User: The target is a DUF6852 domain-containing protein from Saprospiraceae.

Target sequence: MIQLDQIVAVNSKDTLYKAVASKSNGLILEDLSTGINGFFSGRLYQISPLDSMGLYILGGTMPLKEVYEIFISKEAEIPIPIETATEEEMKLFFQTIIPDYDPYKVKHRDMKKCLRWYHQLKQFSLIKKEENVSE

Starting nanobody, numbered sequentially along the chain: QVQLQESGGGLVQPGGSLRLSCAASGSLGKFYTMGWYRQTPGNQRELVATIDSFGNTDYADSLKGRFTISRENAENTVYLQMNSLKPEDTAIYYCKYDGLTRSGTFEDYWGQGTQVTVSS

The two are predicted to dock like this:
């Protein structure tokens, strides 16, 4: 079960946020790590919903939700690296788990971000094993 | 590329009621606010009420209790129920949509307005 429908990334911020209200030209976001709500102006920040994001693959893009479904399905057999893994470890991991990923468009920073978000989403129970029948 | 279609305006006697509706269509974002503003000649548009995609509402202080904003479940239509109408409520009522785009910025759109006239 993967719940990305209210989750956003904010430029210049490492942590993910939950959108909880909309105001003129901005959002009220809850910091998932602290639980503190704050206003984020669209004039000061670029706010990106995670369910609109994807990973470059050969011939297109794979939605991030689908990437994380693959991570969940194979995690017991293939450990998911933490974001401090070496670039070479990350490349090997992505080559193994998503063989069609585009090595020319997917940069090391993209791999780090993808992994960081996965672990944060697990930490906050927004990603759970398929024992839940929620979609 | 959001289109707004307003309806429900008209002439009503003092003390009467009207219900305005605004249907949004097109490329709506996931996170947005819709609402109503009103304008009389020579004045700036003033907030009446808003409702966001999470269901949170906000009202101008002077209008609380007489006006109620609501949203159709799963529809992109908002309603303004206006009760106990007074001549001072006479204005053009505009629907506004303000939403997050795919580029991570906000865009707003206005309807063309619907006239509400409260007179005996």

Reply: The structures and changes in binding discussed here are all computed predictions, unconfirmed by measurement.

User: What happens in the first trial, with F31W and T33L in the binder's CDR1?

Reply: The pair ranks better and becomes the running best. W31 covers the same target patch as F31: Q6, V8, A19, L27 and P49. L33 trades threonine's hydrogen bonds with target S22 for packing against K23, whose long side chain offers nonpolar surface. Either mutation could be responsible.

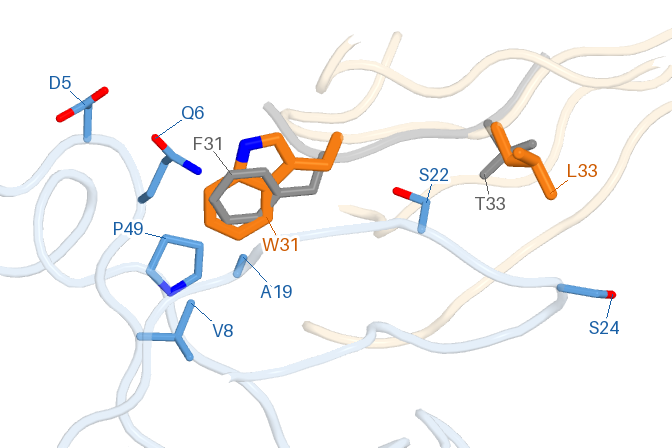
F31W and T33L near target V8, A19 and S22, with old side chains gray, new ones orange and target residues blue. In every panel, a dashed line is a polar contact in that particular model; only those that persist from model to model count as bonds in the text.

User: What about adding D52T in CDR2 and F106Y in CDR3?

Reply: That ranks far worse, with no reliable binding pose predicted. In the running best, D52 hydrogen-bonds to the backbone of target S22, and F106 rests on target N25, G26, L27 and G42. Shorter threonine may miss that bond, or tyrosine's hydroxyl may fit poorly.

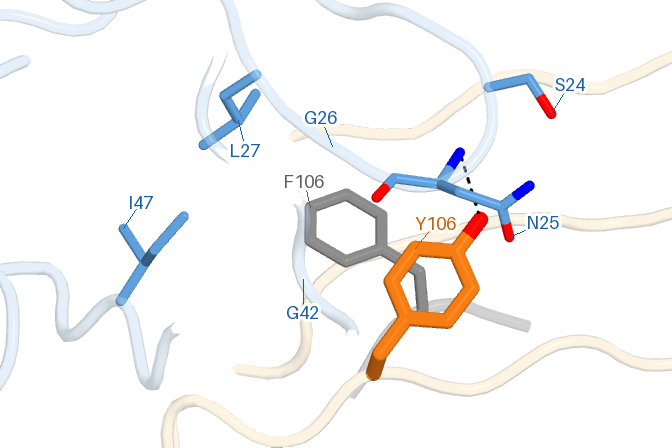
F106Y beside target N25, G26, L27 and G42.

User: And L33K with D98L, in CDR3?

Reply: This variant ranks far worse, and its placement is uncertain. Lysine puts a positive charge where L33 lay against target K23, which could repel it. Leucine cannot make D98's hydrogen bonds to target S24 and the N25 backbone.

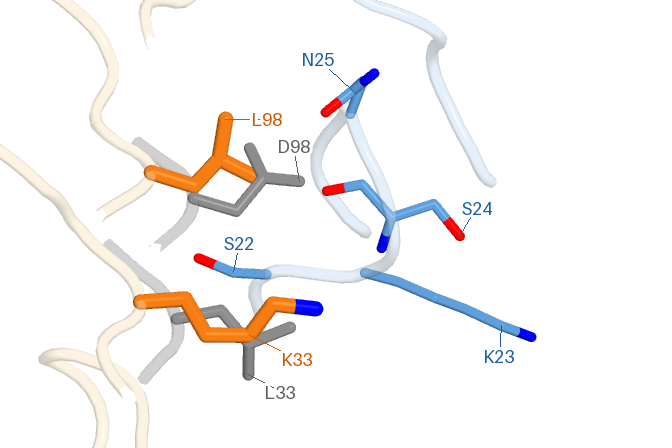
L33K and D98L with target S22, K23, S24 and N25.

User: Suppose D98L comes with N56T, in CDR2, instead?

Reply: Again it ranks far worse, without a dependable pose. N56 had hydrogen-bonded to the backbone of target V20, which threonine may not reach. The recurrence of D98L suggests that the target's S24–N25 loop needs a polar partner, though neither trial isolates it.

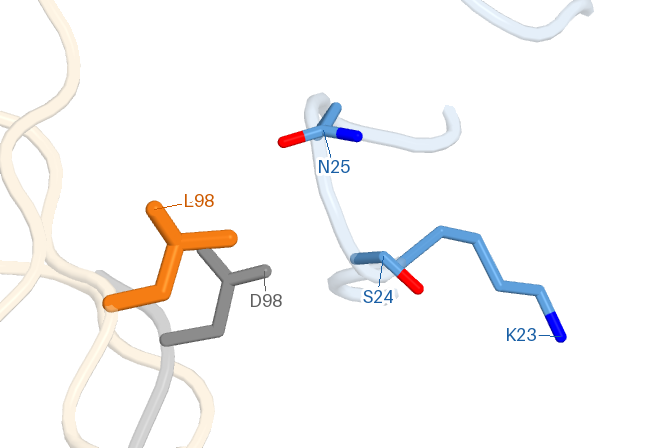
D98L next to target K23, S24 and N25.

User: How do F54Y, in CDR2, and F106D fare?

Reply: They rank far worse, and the prediction settles on no clear arrangement. F54 had lain across target Q6, A19, V20 and A21, a largely nonpolar surface that may not welcome a hydroxyl. Aspartate at binder position 106 replaces a broad packing ring with a small charged group that is costly to bury.

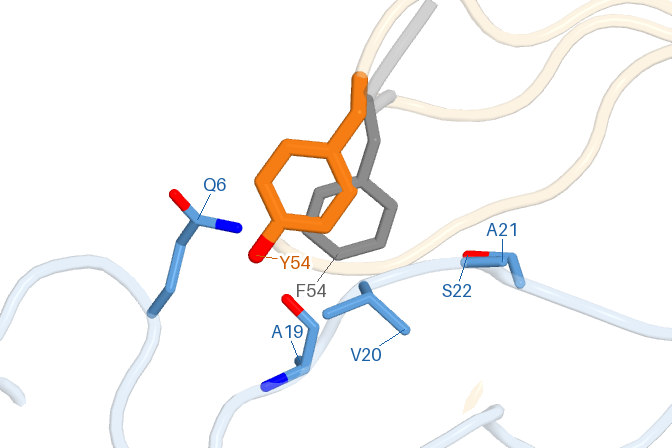
F54Y, laid onto the earlier design's pose, with target Q6, A19, V20 and A21.

User: What do Y32V, in CDR1, and D52N do?

Reply: Together they rank far worse. V32 only grazes target S22, as Y32 did. N52 keeps the hydrogen bond to the S22 backbone but loses the packing there. Binder F54 also leaves target Q6, and binder N56 loses its bond to target V20, so CDR2 may sit less well.

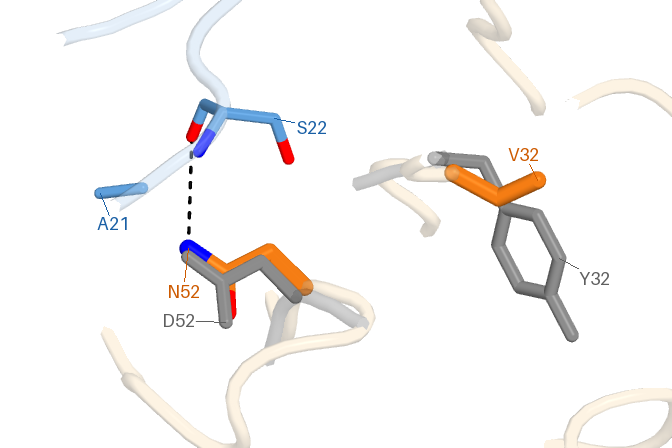
D52N and Y32V near target A21 and S22.

User: What is the result of K30R, in CDR1, with F54L?

Reply: The design ranks worse. Like lysine, R30 hydrogen-bonds to the backbone of target D5 and forms a salt bridge with D51, but it loses the packing on P49. The smaller L54 retains only target V20. Those losses may outweigh new packing by binder L33 on target S22 and binder L100 on target I47.

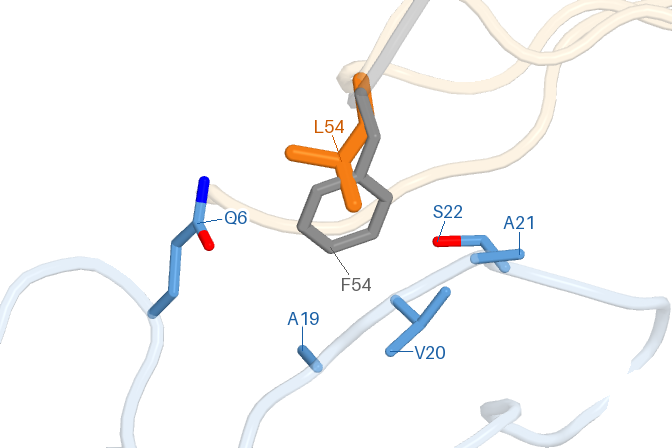
F54L with target Q6, A19, V20 and A21.

User: What if L33T restores the threonine, alongside G99S in CDR3?

Reply: It ranks worse than the running best. T33 regains its hydrogen bonds to target S22 and gives up the packing on K23. Binder position 99 makes no lasting target contact either way. Nonpolar packing may be worth more here than those bonds, though replacing glycine could also strain CDR3.

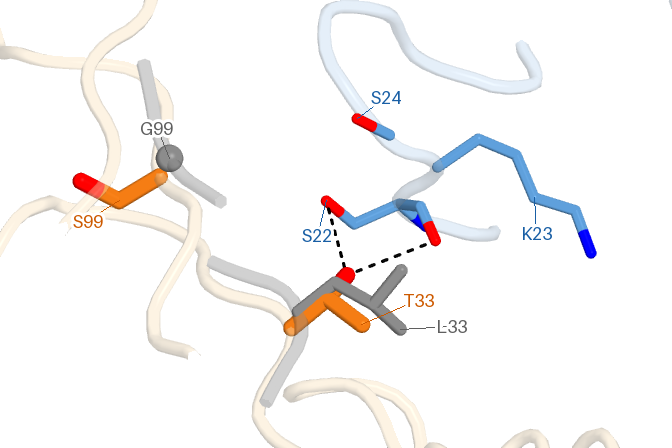
L33T and G99S near target S22, K23 and S24.

User: How about F54L with D98H?

Reply: This combination ranks far worse and yields no trustworthy pose. F54L kept a pose alongside K30R, so suspicion falls on histidine. Its bulkier, mostly neutral ring may not reproduce D98's hydrogen bonds to target S24 and N25.

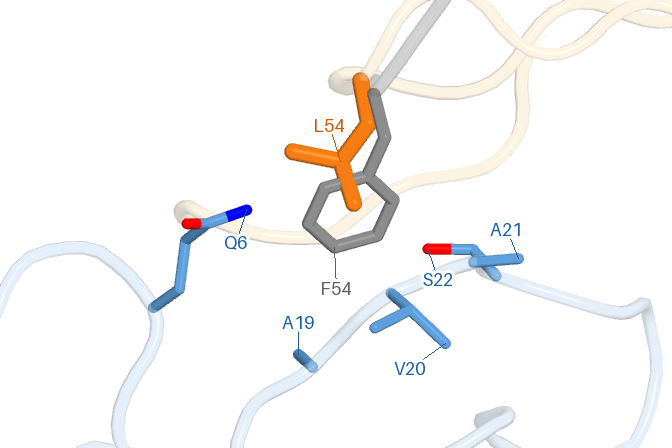
F54L beside target Q6, A19, V20 and A21.

User: And K30R with D98Q?

Reply: These also rank far worse. R30 again holds target D5 and D51 but loses P49. Q98 hydrogen-bonds to both the backbone and side chain of target N25, yet only packs against S24, where aspartate also made a hydrogen bond. Polarity alone seems insufficient, and aspartate's short reach or charge may matter.

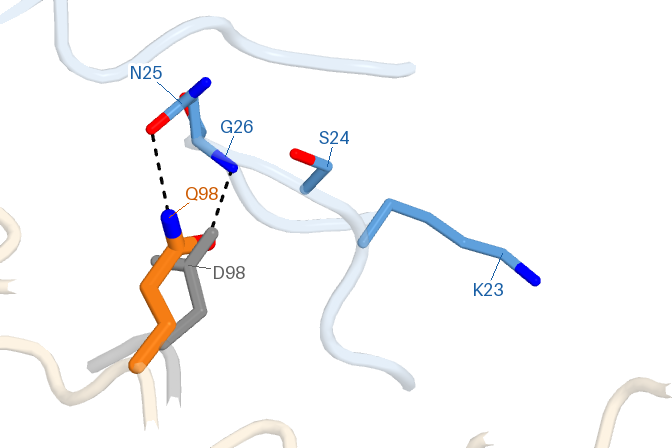
D98Q with target K23, S24, N25 and G26.

User: Where do L33F and F54N land?

Reply: They rank far worse, leaving the binder's position unresolved. A rigid ring may crowd the spot where L33 met target K23. Polar asparagine is probably a poor substitute for F54 against the target's A19–A21 strand.

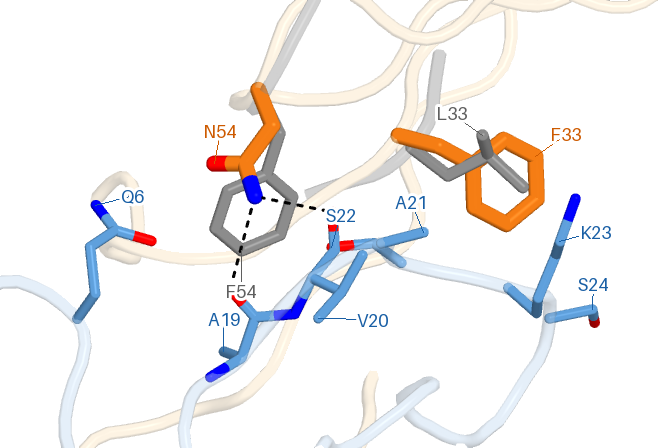
F54N and L33F along target A19, V20, A21, S22 and K23.

User: What comes of L100N and F106Y, both in CDR3?

Reply: The variant ranks worse. L100 had packed against target P49, whereas N100 finds no stable partner. Y106 still lies on target N25, G26 and G42 but loses L27. Both mutations add polarity and shed a hydrophobic contact, which plausibly explains the drop.

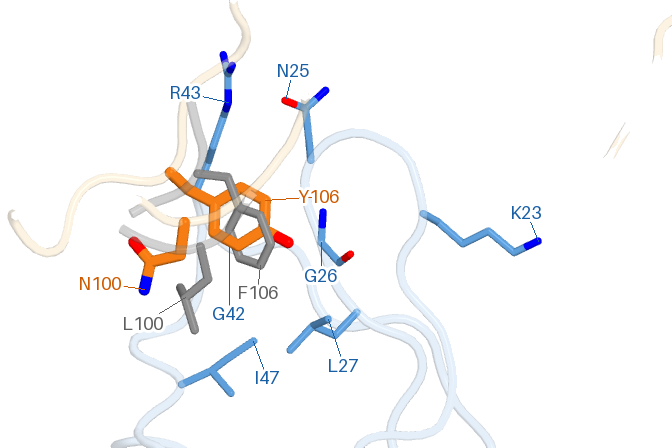
F106Y and L100N near target N25, G26, L27, G42 and I47.

User: What about F54L with T105R, in CDR3?

Reply: That pairing ranks far worse. L54 again keeps only target V20, and neither T105 nor R105 touches the target consistently. In CDR1, binder K30 shifts its packing from target P49 to D5, while binder Y32 and L33 gain contacts with target S22. The contacts do not explain so large a drop.

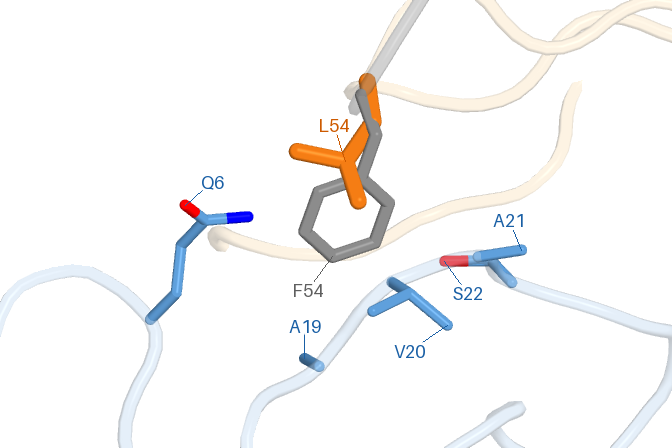
F54L against target Q6, A19, V20 and A21.

User: How do L33Q and D98Q compare with the running best?

Reply: They rank far worse. Q33 hydrogen-bonds to the backbone of target S22 but abandons the packing on K23. Q98 again bonds to target N25 while losing the hydrogen bond to S24. As with threonine, a hydrogen bond from binder position 33 does not appear to make up for what is lost.

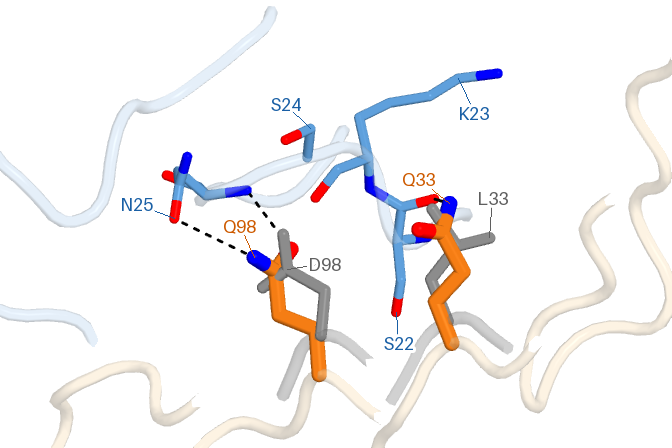
D98Q and L33Q with target S22, K23, S24 and N25.

User: And Y32N with D52V?

Reply: The result ranks far worse, with no convincing pose. Valine's side chain cannot make D52's hydrogen bond to the backbone of target S22. Y32 made only slight contact with that serine, although its ring could help shape CDR1, so either mutation may contribute.

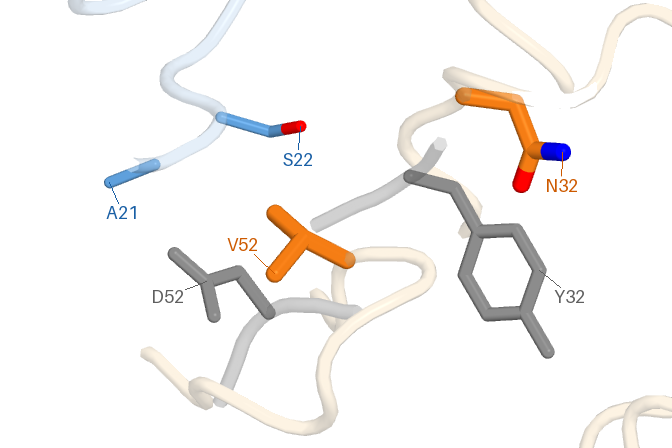
D52V and Y32N beside target A21 and S22.

User: What happens with W31F and F54L?

Reply: This design ranks better and takes over as the running best. F31 covers the same target patch as tryptophan. L54 gives up target A19 and A21 but holds V20 and, this time, Q6. Binder L33 gains target S22, binder L100 regains target I47, and binder K30 moves its packing from target P49 to D5.

Every earlier F54L variant carried W31 and ranked worse or far worse. Since binder positions 31 and 54 share the surface around target Q6, leucine may fit better beside the smaller ring, but no variant separates the two mutations.

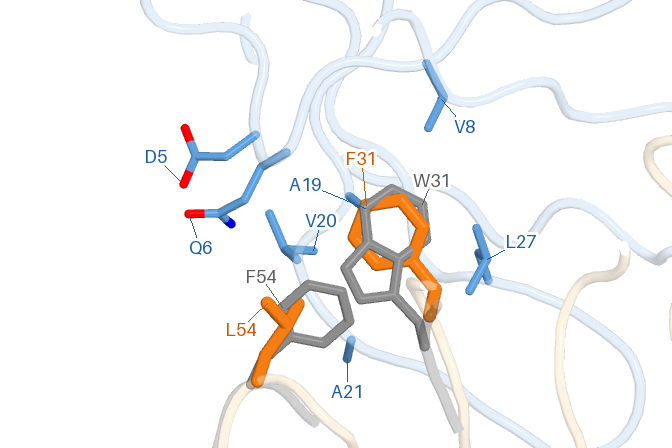
W31F and F54L with target Q6, V8, A19, V20 and L27.

User: On that design, what do K96R and G104Y do in CDR3?

Reply: They rank worse. R96 just brushes target S24, as lysine did. Y104 packs on target Q46, S48 and P49, but G104's backbone-to-backbone hydrogen bond with I47 disappears, as does the bond from binder S103's backbone to target Q46. Glycine probably allows a close approach that a large side chain prevents.

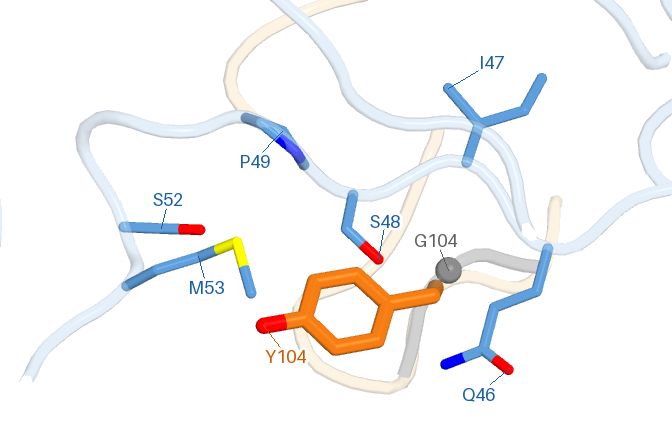
G104Y with target Q46, I47, S48 and P49.

User: And F31S with G104Y?

Reply: That ranks far worse, and no pose is predicted with confidence. Serine is too small to cover F31's patch around target V8, A19 and L27. Because G104Y kept a pose alongside K96R, losing the aromatic ring is the likely additional cost.

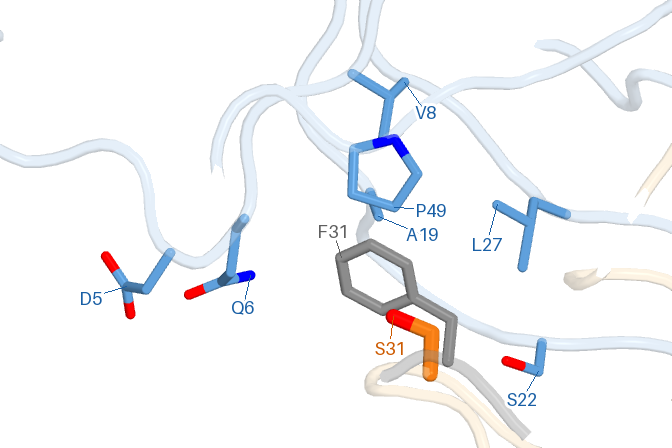
F31S, laid onto the earlier design's pose, with target Q6, V8, A19, L27 and P49.

User: Which design is best overall?

Reply: It is the one from the W31F and F54L trial, which differs from the start only by T33L and F54L. It ranks better than the start, and its interface is predicted with confidence.

Final sequence: QVQLQESGGGLVQPGGSLRLSCAASGSLGKFYLMGWYRQTPGNQRELVATIDSLGNTDYADSLKGRFTISRENAENTVYLQMNSLKPEDTAIYYCKYDGLTRSGTFEDYWGQGTQVTVSS

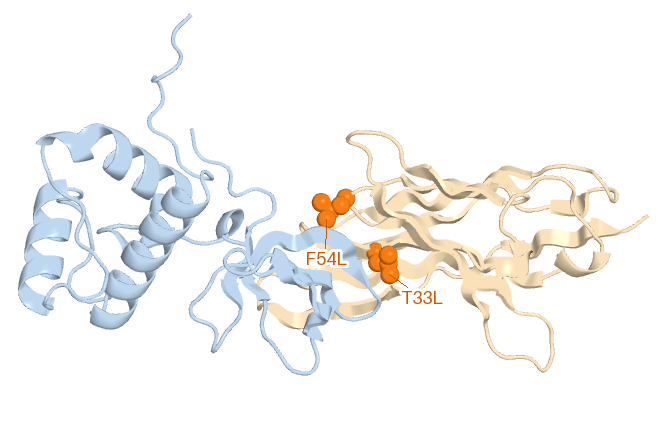
The whole final complex, with the target pale blue, the binder pale orange and side chains that differ from the start as orange spheres.

User: What does this target want from a binder?

Reply: The predictions favor nonpolar packing combined with closely fitted hydrogen bonds, many to the target's backbone. Binder position 31 suits an aromatic ring over target V8, A19, L27 and P49. Leucine is favored at binder 33, against target S22 and K23, and at binder 54, against target Q6 and V20, at least alongside F31. In CDR3, L100 covers target I47 and P49, while F106 covers target N25 to L27 and G42.

The favored polar contacts run from binder K30 to target D5 and D51, from D52 to target S22, from N56 to target V20, and from D98 to target S24 and N25. Binder G104 appears to let the CDR3 backbone bond with target Q46 and I47.

Because mutations came in pairs, individual effects remain inferences. Still, the predictions argue against replacing the binder's D52 or D98, even with polar look-alikes, against putting polar or charged groups at its nonpolar packing positions, and against adding bulk at G104.